Designing a minibinder against molybdopterin molybdenumtransferase

The binder covered an exposed strand edge on molybdopterin molybdenumtransferase from an Actinomycetota bacterium, along with a neighbouring hydrophobic patch bordered by arginines.

Target sequence: MIKNLFRIKIQAKAAQDYKHREGRTDFIRVVLEKTDSGYYFKPTGMQGSGILTSMAEADGLAVFPEDTSTIYKEETVDIYLLRQ

Starting binder, 93 residues: QSLLEKFLSLIFMSVEEVTVGDNGNFLFRFKNGDTYTLILDISDPDDAGISLESKDKTFRMPMSVEEAKEELEAAVEILKDEFGVEPSYIEYN

The predicted pose of the binder on its target:
């Protein structure tokens, strides 16, 4: 039996430049900040340190496309919400 | 609901079938006919994670080596409970 979960998808802007490897679609755990101009995202653990040290709960999964190596600051990315 | 369950639900339509392939890996057949292999990729600790790979595409959730192992252990239990499958071998290295 297969679990189907409905997901709310939003768009959010990158808070900084973020690099990733081309050739695969990465689902990156992120936290969201709501501002007057919309949502911004940061990968978990990116508040001045590497991603791998964060213990914070993610708000969503950001989709980093296979055909790019950098998501530039202010660029819009799809976010699938993990909390509802 | 594990993080892996949420990840799998995002990739495609519902998983149609889960089997264990000739090499002991979990095979996920999706409703659109595509087949993906679940891979624990921990050979590079700076780029560790869980991947679903077909011949054409790779979908990946990056995580630490420890997180990836924990999620895979949870996934094995879920797959056993939901689909009655147990792998004889998990590809990770």
């Amino acid at each position: 039996m297969i679990k189907n979960l409905f997901r709310i998808k939003i768009q959010a802007k990158a808070a900084q430049d973020y690099k990733h490897r081309e050739g695969r679609t990465d689902f990156i755990r992120v936290v969201l900040e709501k501002t007057d101009s919309g949502y911004y995202f940061k990968p978990t653990g990116m508040q001045g340190s590497g991603i791998l040290t964060s213990m914070a709960e993610a708000d969503g999964l950001a989709v980093f496309p296979e055909d790019t190596s950098t998501i530039y600051k202010e660029e819009t990315v799809d976010i699938y919400l993990l909390r509802q | 609901q594990s993080l892996l369950e949420k990840f799998l639900s995002l990739i495609f339509m519902s998983v149609e079938e889960v089997t264990v392939g000739d090499n002991g890996n979990f095979l996920f057949r999706f409703k659109n006919g595509d087949t993906y292999t679940l891979i624990l990729d921990i050979s590079d600790p700076d780029d560790a994670g869980i991947s679903l790979e077909s011949k054409d595409k790779t979908f990946r959730m990056p995580m630490s080596v420890e997180e990836a192992k924990e999620e895979l252990e949870a996934a094995v239990e879920i797959l056993k409970d939901e689909f009655g499958v147990e792998p004889s071998y998990i590809e990770y290295n």

Every structure here, and every gain, loss or tie, was computed rather than measured.

In the starting model, the binder's fifth strand paired with that edge, T58 and R60 making backbone hydrogen bonds to the target strand carrying T25 and F27. The binder's first helix laid F7 and L10 on the patch around target F27. Binder D44, D47 and E67 formed salt bridges with the bordering arginines. Each variant was built on the current lead, the best design up to that point, and all edits refer to binder positions.

1. The binder bearing I11N/M63Q/E67T was predicted to engage the target far less tightly than the starting design did. Binder E67 had formed a salt bridge with target R29, while M63 grazed that arginine and I11 grazed target F27. The variant could not be placed reliably, so its contacts were unknown. Losing the charge at 67 was a plausible cost, but could not be separated from the other edits.

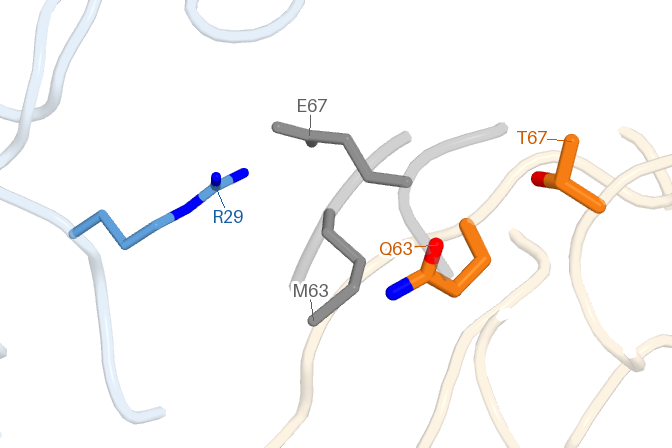
E67T and M63Q near target R29, with the variant laid onto the earlier design's pose, old side chains in gray, new ones in orange and target residues in blue. Throughout, dashed lines are the polar contacts of just the one model drawn; the discussion ignores those that don't recur across predictions.

2. With I11R/R60Q/E67R, the modelled association seemed to deteriorate. The edits removed a like-charge pairing between binder R60 and target R24, but also put arginine in place of the glutamate facing target R29 and the isoleucine near target F27. Repulsion from R29 may have outweighed any relief, although the pose was again too uncertain to tell.

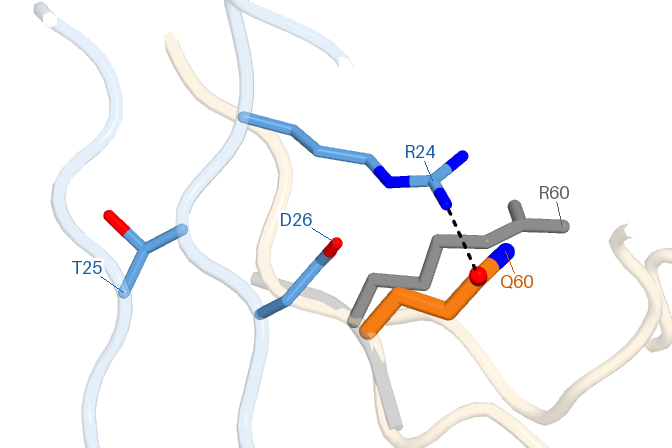
R60Q with target R24, T25 and D26.

3. Variant L10R/D46L was predicted to lower affinity. Binder L10 had nestled among target R7, F27, L61 and Y80. Arginine kept only Y80 and added a hydrogen bond to the backbone of target L81, probably a poor trade for hydrophobic burial. Position 46 had no lasting contact in either form. Binder K6 also lost its hydrogen bond to target L82, and binder D44 its salt bridge to target R21.

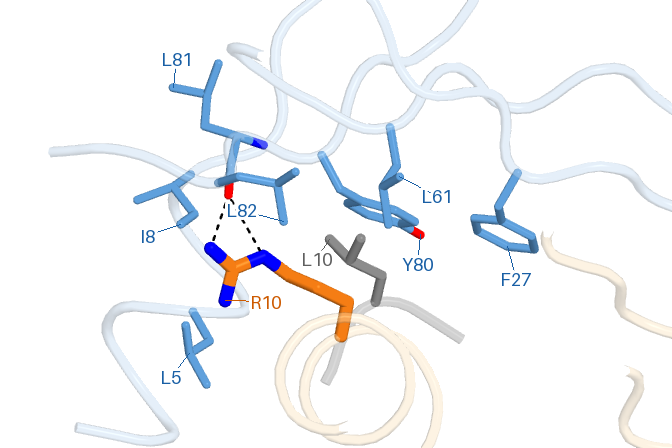
L10R among target F27, L61, Y80 and L81.

4. The binder bearing S14D was predicted to engage the target more tightly than the starting design did, and became the current lead. The loop serine had made no steady contact, and aspartate only brushed target K3, while the salt bridge from binder D44 to target R21 disappeared. A negative charge near that lysine may have helped, but the contacts did not really explain the gain from this single edit.

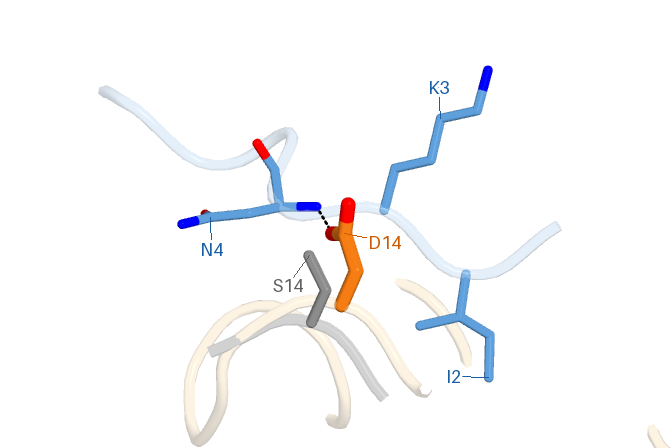
S14D beside target I2, K3 and N4.

5. With S9W/F28W/M63L, the computed association appeared to weaken. Tryptophan at 9 lay against target I2, N4 and L5, which serine had only skimmed. Tryptophan at 28, however, gave up a light touch on target I2, and binder L10 came off target F27. Position 63 still grazed target R29. The bulky rings may have disturbed the seating of the first helix, despite the added contact.

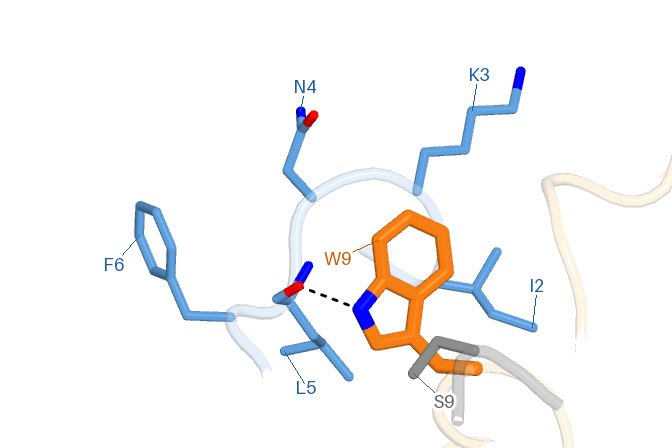
S9W alongside target residues I2 through F6.

6. Variant E5I/M63L was predicted to leave affinity about the same. Binder I5 rested on target I2, where glutamate had only brushed target M1, and L63 settled more closely against target R29 than methionine had. This extra packing brought no clear advantage, and the current lead stayed as it was.

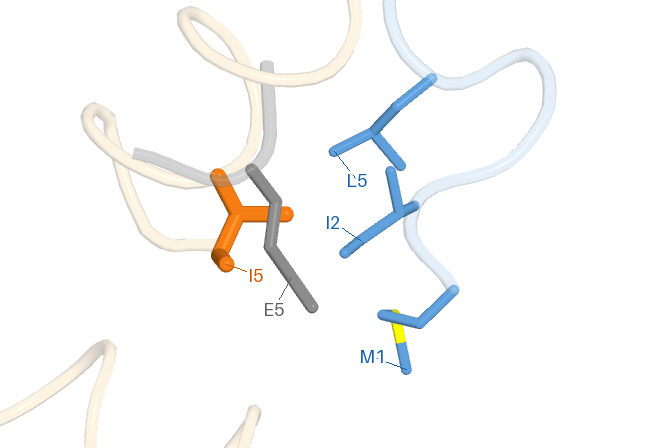
E5I with target M1, I2 and L5.

7. The binder bearing F59Y/I78E was modelled as holding the target more tightly than the current lead did, and both edits were carried forward. On the pairing strand, tyrosine covered target T25 and F27 as phenylalanine had, while position 78 in the second helix stayed clear of the target. A hydroxyl might suit a partly exposed site, and glutamate might complement this basic surface from a distance, but the contacts did not reveal which mattered.

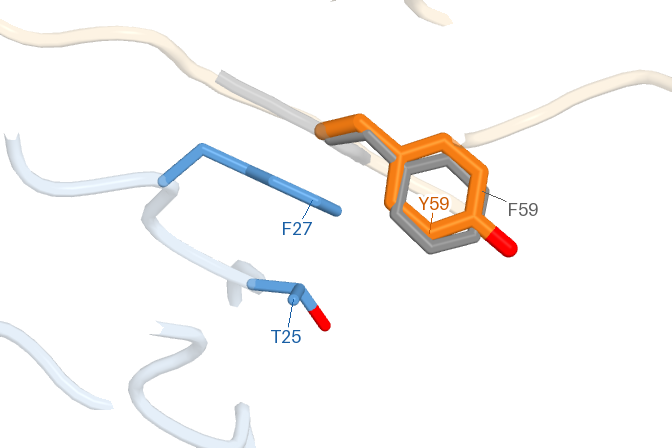
F59Y against target T25 and F27.

8. With F12L/F26L/F83Y, the predicted association seemed to improve, and this variant became the current lead. Binder L12 packed against target I2, which F12 had not steadily reached. Position 26 remained out of contact, and Y83 only grazed I2, like the phenylalanine before it. An aliphatic fit around the target's N-terminus was a reasonable explanation, though repacking within the binder could also have contributed.

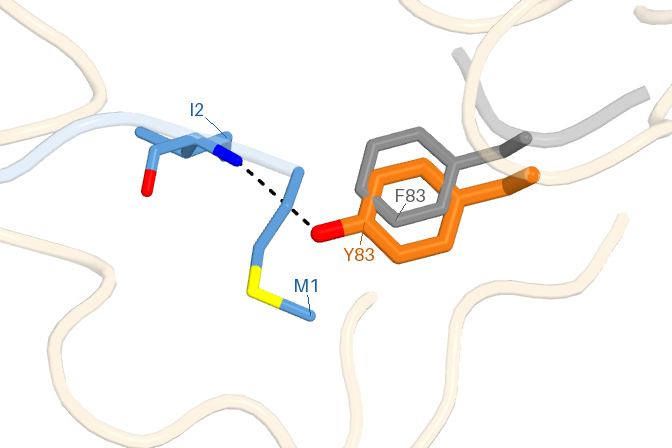
F83Y near target M1 and I2.

9. Variant E5I/R60H/Y89A was predicted to enhance affinity, and all three edits were kept. Histidine preserved the backbone hydrogen bonds to target T25 and F27 and the packing against target R24, without holding a full positive charge beside that arginine. Positions 5 and 89 had no steady contact before or after, and binder M61 slipped off target L61. Relief of repulsion seemed the likeliest cause, although R60H was not tested alone.

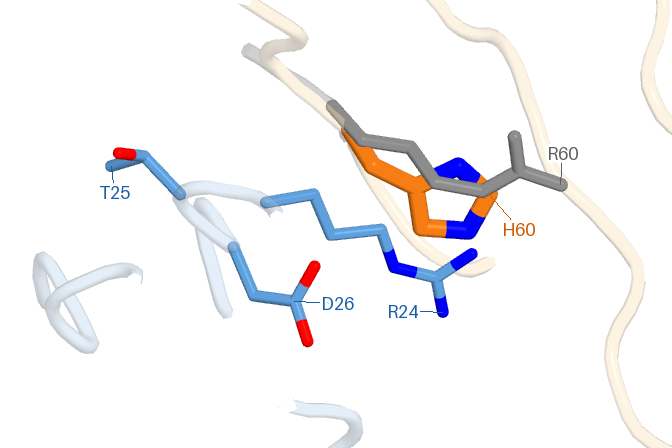
R60H next to target R24, T25 and D26.

10. The binder bearing K6R/M63L was expected to engage the target about as tightly as the current lead did, and was not adopted. Arginine kept the lysine's packing against target L82 and added a hydrogen bond to its backbone. Leucine, like methionine, only skimmed target R29, and binder P62 lost its backbone hydrogen bond to that residue. The gain and loss may have cancelled.

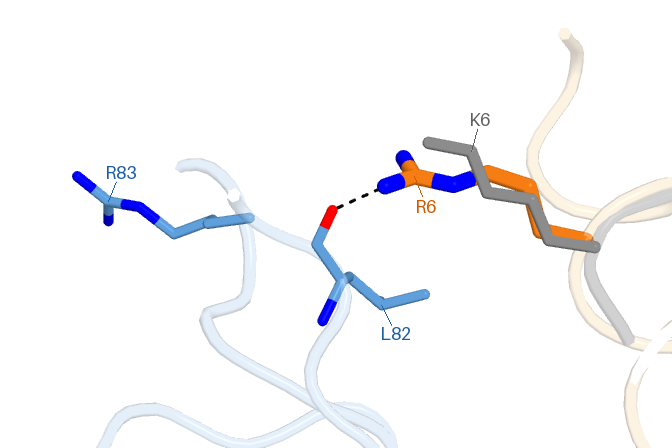
K6R beside target L82 and R83.

11. With F28M/Y59F, the modelled association seemed to deteriorate. Binder F28 had by now settled against target I2, and methionine scarcely reached it, although binder L8 picked up contact there. Phenylalanine at 59 still lay on target T25 and F27. The result fitted a preference for tyrosine at 59, as in variant 7, but looser packing at 28 could equally have accounted for it.

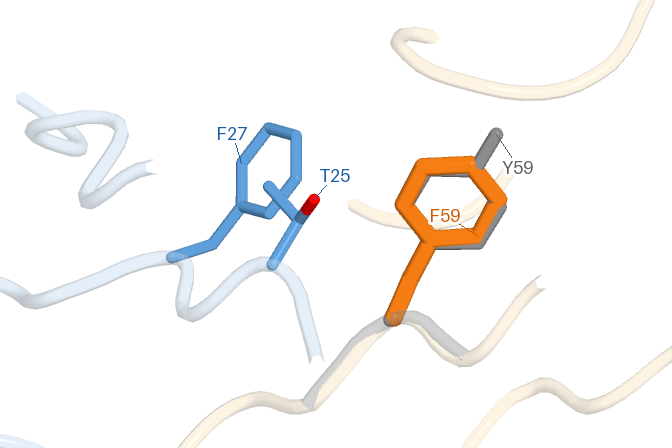
Y59F with target T25 and F27.

12. Variant L8V/M13E/E67Y was computed to be affinity-lowering. Tyrosine spread across target R29, I51, S54 and M55 at the price of the salt bridge to R29. Valine at 8 lost a faint contact with target I2, and position 13 stayed out of contact. Binder M61 gained packing on target R29 and L61, but binder V15 left target I2 and binder Y59 left target F27. The broader contact apparently failed to repay those losses.

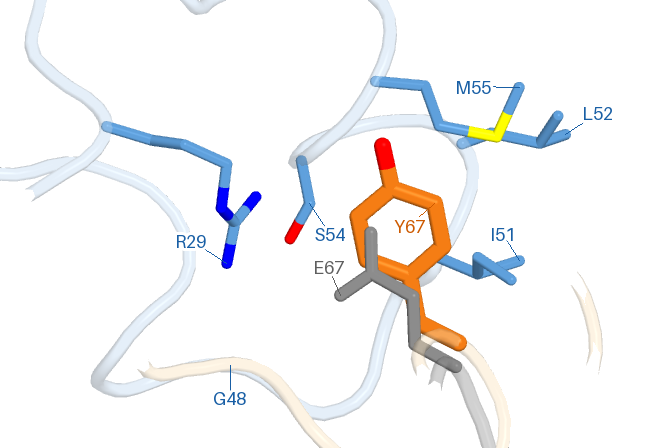
E67Y among target R29, I51, S54 and M55.

13. The binder bearing L10W/E67W was predicted to grip the target far less tightly than the current lead did. Binder W10 reached target R7, L61, Y80 and L82 but no longer lay on F27. Binder W67 leaned on target R29 with no charge to pair with it, and binder P62 lost its hydrogen bond there. Although binder M61 regained target L61, the large rings seemed poor substitutes for a fitted leucine and a salt bridge.

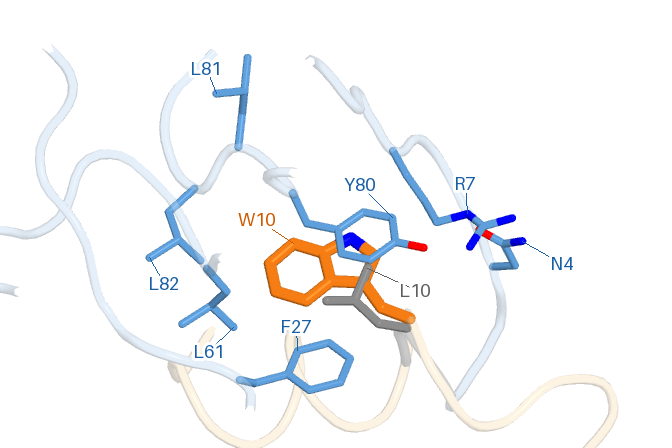
L10W with target R7, F27, L61, Y80 and L82.

14. With S9E/E70H/L79F, the computed association appeared to worsen. Binder S9 had made only glancing contacts, whereas glutamate packed against target L5 and formed a salt bridge with target R7. Position 79 stayed on target I2, position 70 stayed off the target, and binder M61 gained contact with target L61. These contacts left the decline unexplained.

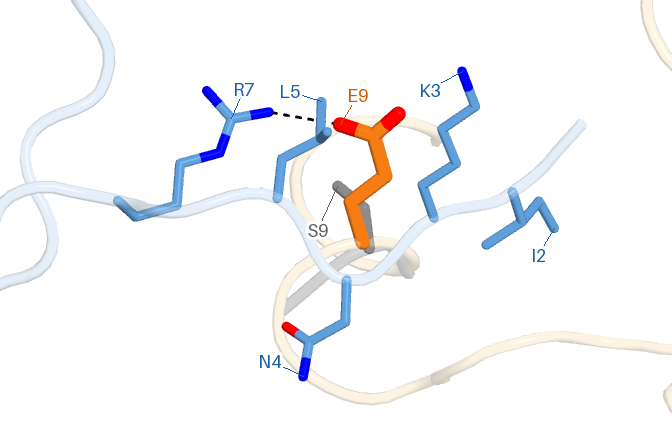
S9E near target I2, K3, L5 and R7.

15. Variant L10K/M13E/K57R was predicted to lower affinity sharply. Binder K10 touched target F6 and Y80 and hydrogen-bonded to the latter, but abandoned F27. Arginine at 57 barely reached target E66, with which lysine had formed a salt bridge, so keeping the charge did not keep the pairing. Position 13 made no contact, and target I2 exchanged binder V15 for Y83. Charging the hydrophobic patch and losing the bridge probably both hurt.

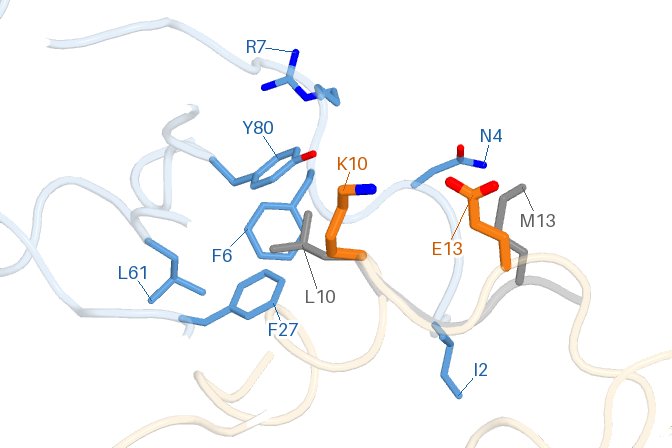
L10K and M13E with target I2, F6, F27 and Y80.

16. The binder bearing F28W/D47E/K57M was modelled as engaging the target much more weakly than the current lead did. Glutamate at 47 retained the salt bridges to target R21 and R24, so suspicion fell mainly on the other edits. Methionine at 57 could not pair with target E66, and tryptophan at 28 lost target I2. Binder L10 also came off target F27, as it had in the earlier variant containing F28W.

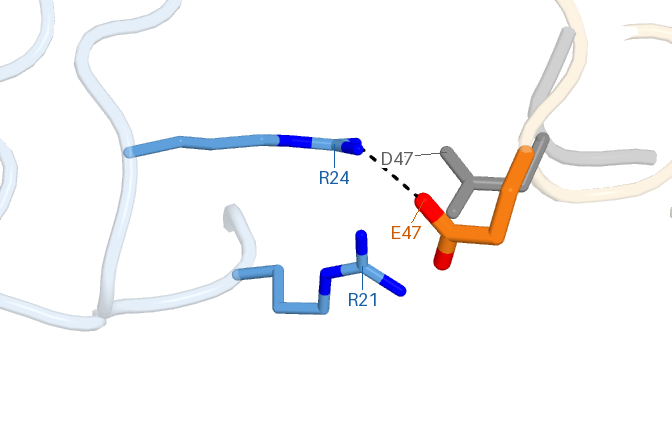
D47E facing target R21 and R24.

17. With L3A/L10F/E82D, the predicted association deteriorated markedly. Alanine gave up the packing of binder L3 on target R29 and L82, leaving only faint contacts. Aspartate at 82 kept the hydrogen bond to the backbone of target M1 but lost the packing there. Binder F10 held target F27 and Y80 and added L61, yet binder Y59 came off F27, and binder V15 and L79 left target I2. Shorter side chains and a bulkier one at 10 may together have unsettled the interface.

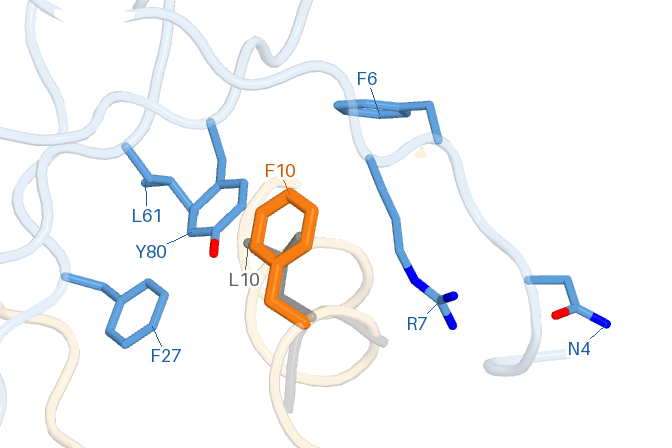
L10F among target F27, L61 and Y80.

18. Variant M63Y/Y83F was predicted to reduce affinity. Tyrosine at 63 packed against target R29, which methionine had only grazed, and binder M61 gained contact with target R29 and L61. Phenylalanine at 83 lost the light contacts with target M1 and I2. The hydroxyl at 83 may have been useful, or the ring at 63 awkward, but the contacts did not settle it.

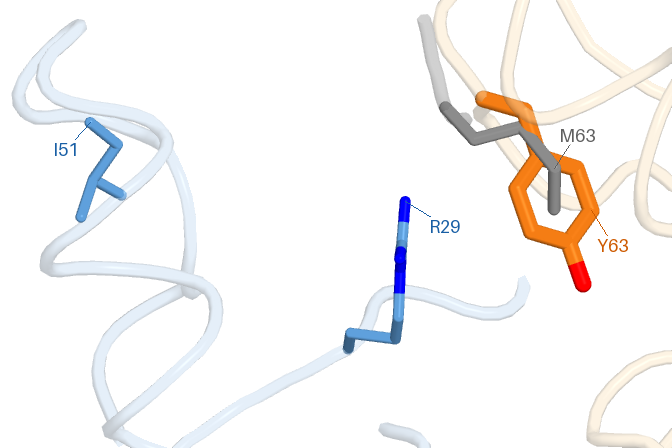
M63Y beside target R29 and I51.

The best design overall was variant 9, which carried E5I/F12L/S14D/F26L/F59Y/R60H/I78E/F83Y/Y89A. It was predicted to bind far better than the starting design, and its interface was modelled with confidence.

Final binder: QSLLIKFLSLILMDVEEVTVGDNGNLLFRFKNGDTYTLILDISDPDDAGISLESKDKTYHMPMSVEEAKEELEAAVEELKDEYGVEPSAIEYN

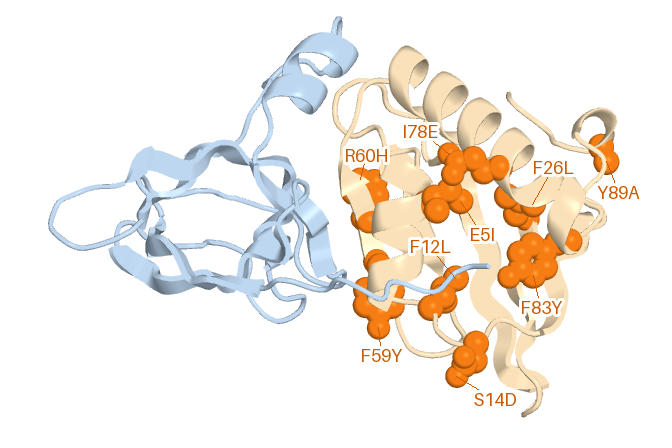
The whole final complex, with the target in pale blue, the binder in pale orange and side chains that differ from the start as orange spheres.

The predictions favored a binder that paired residues 58 to 60 with the target strand at T25 and F27, with binder P62 against target I28. The preferred strand had an aromatic residue at 59, possibly best as tyrosine, and a largely neutral histidine at 60 beside target R24. In the binder's first helix, F7, L10 and I11 covered target F27, while L3 and K6 lay against target L82. Leucine looked best at 10, since every variant with a charged or aromatic replacement fared worse, though each also carried other edits.

Around that core, the favored design kept complementary charges: binder D47 for target R21 and R24, binder K57 for target E66, and binder E67 for target R29. It enclosed target I2 with hydrophobic binder residues V15, F28 and L79, and held target M1 with binder E82. Aspartate at binder 14, near target K3, was the only gain traced to a single edit. The predictions argued against giving up the salt bridges at 57 and 67, introducing tryptophan at 9, 10, 28 or 67, or accepting new contacts at the expense of those on target F27 and I2.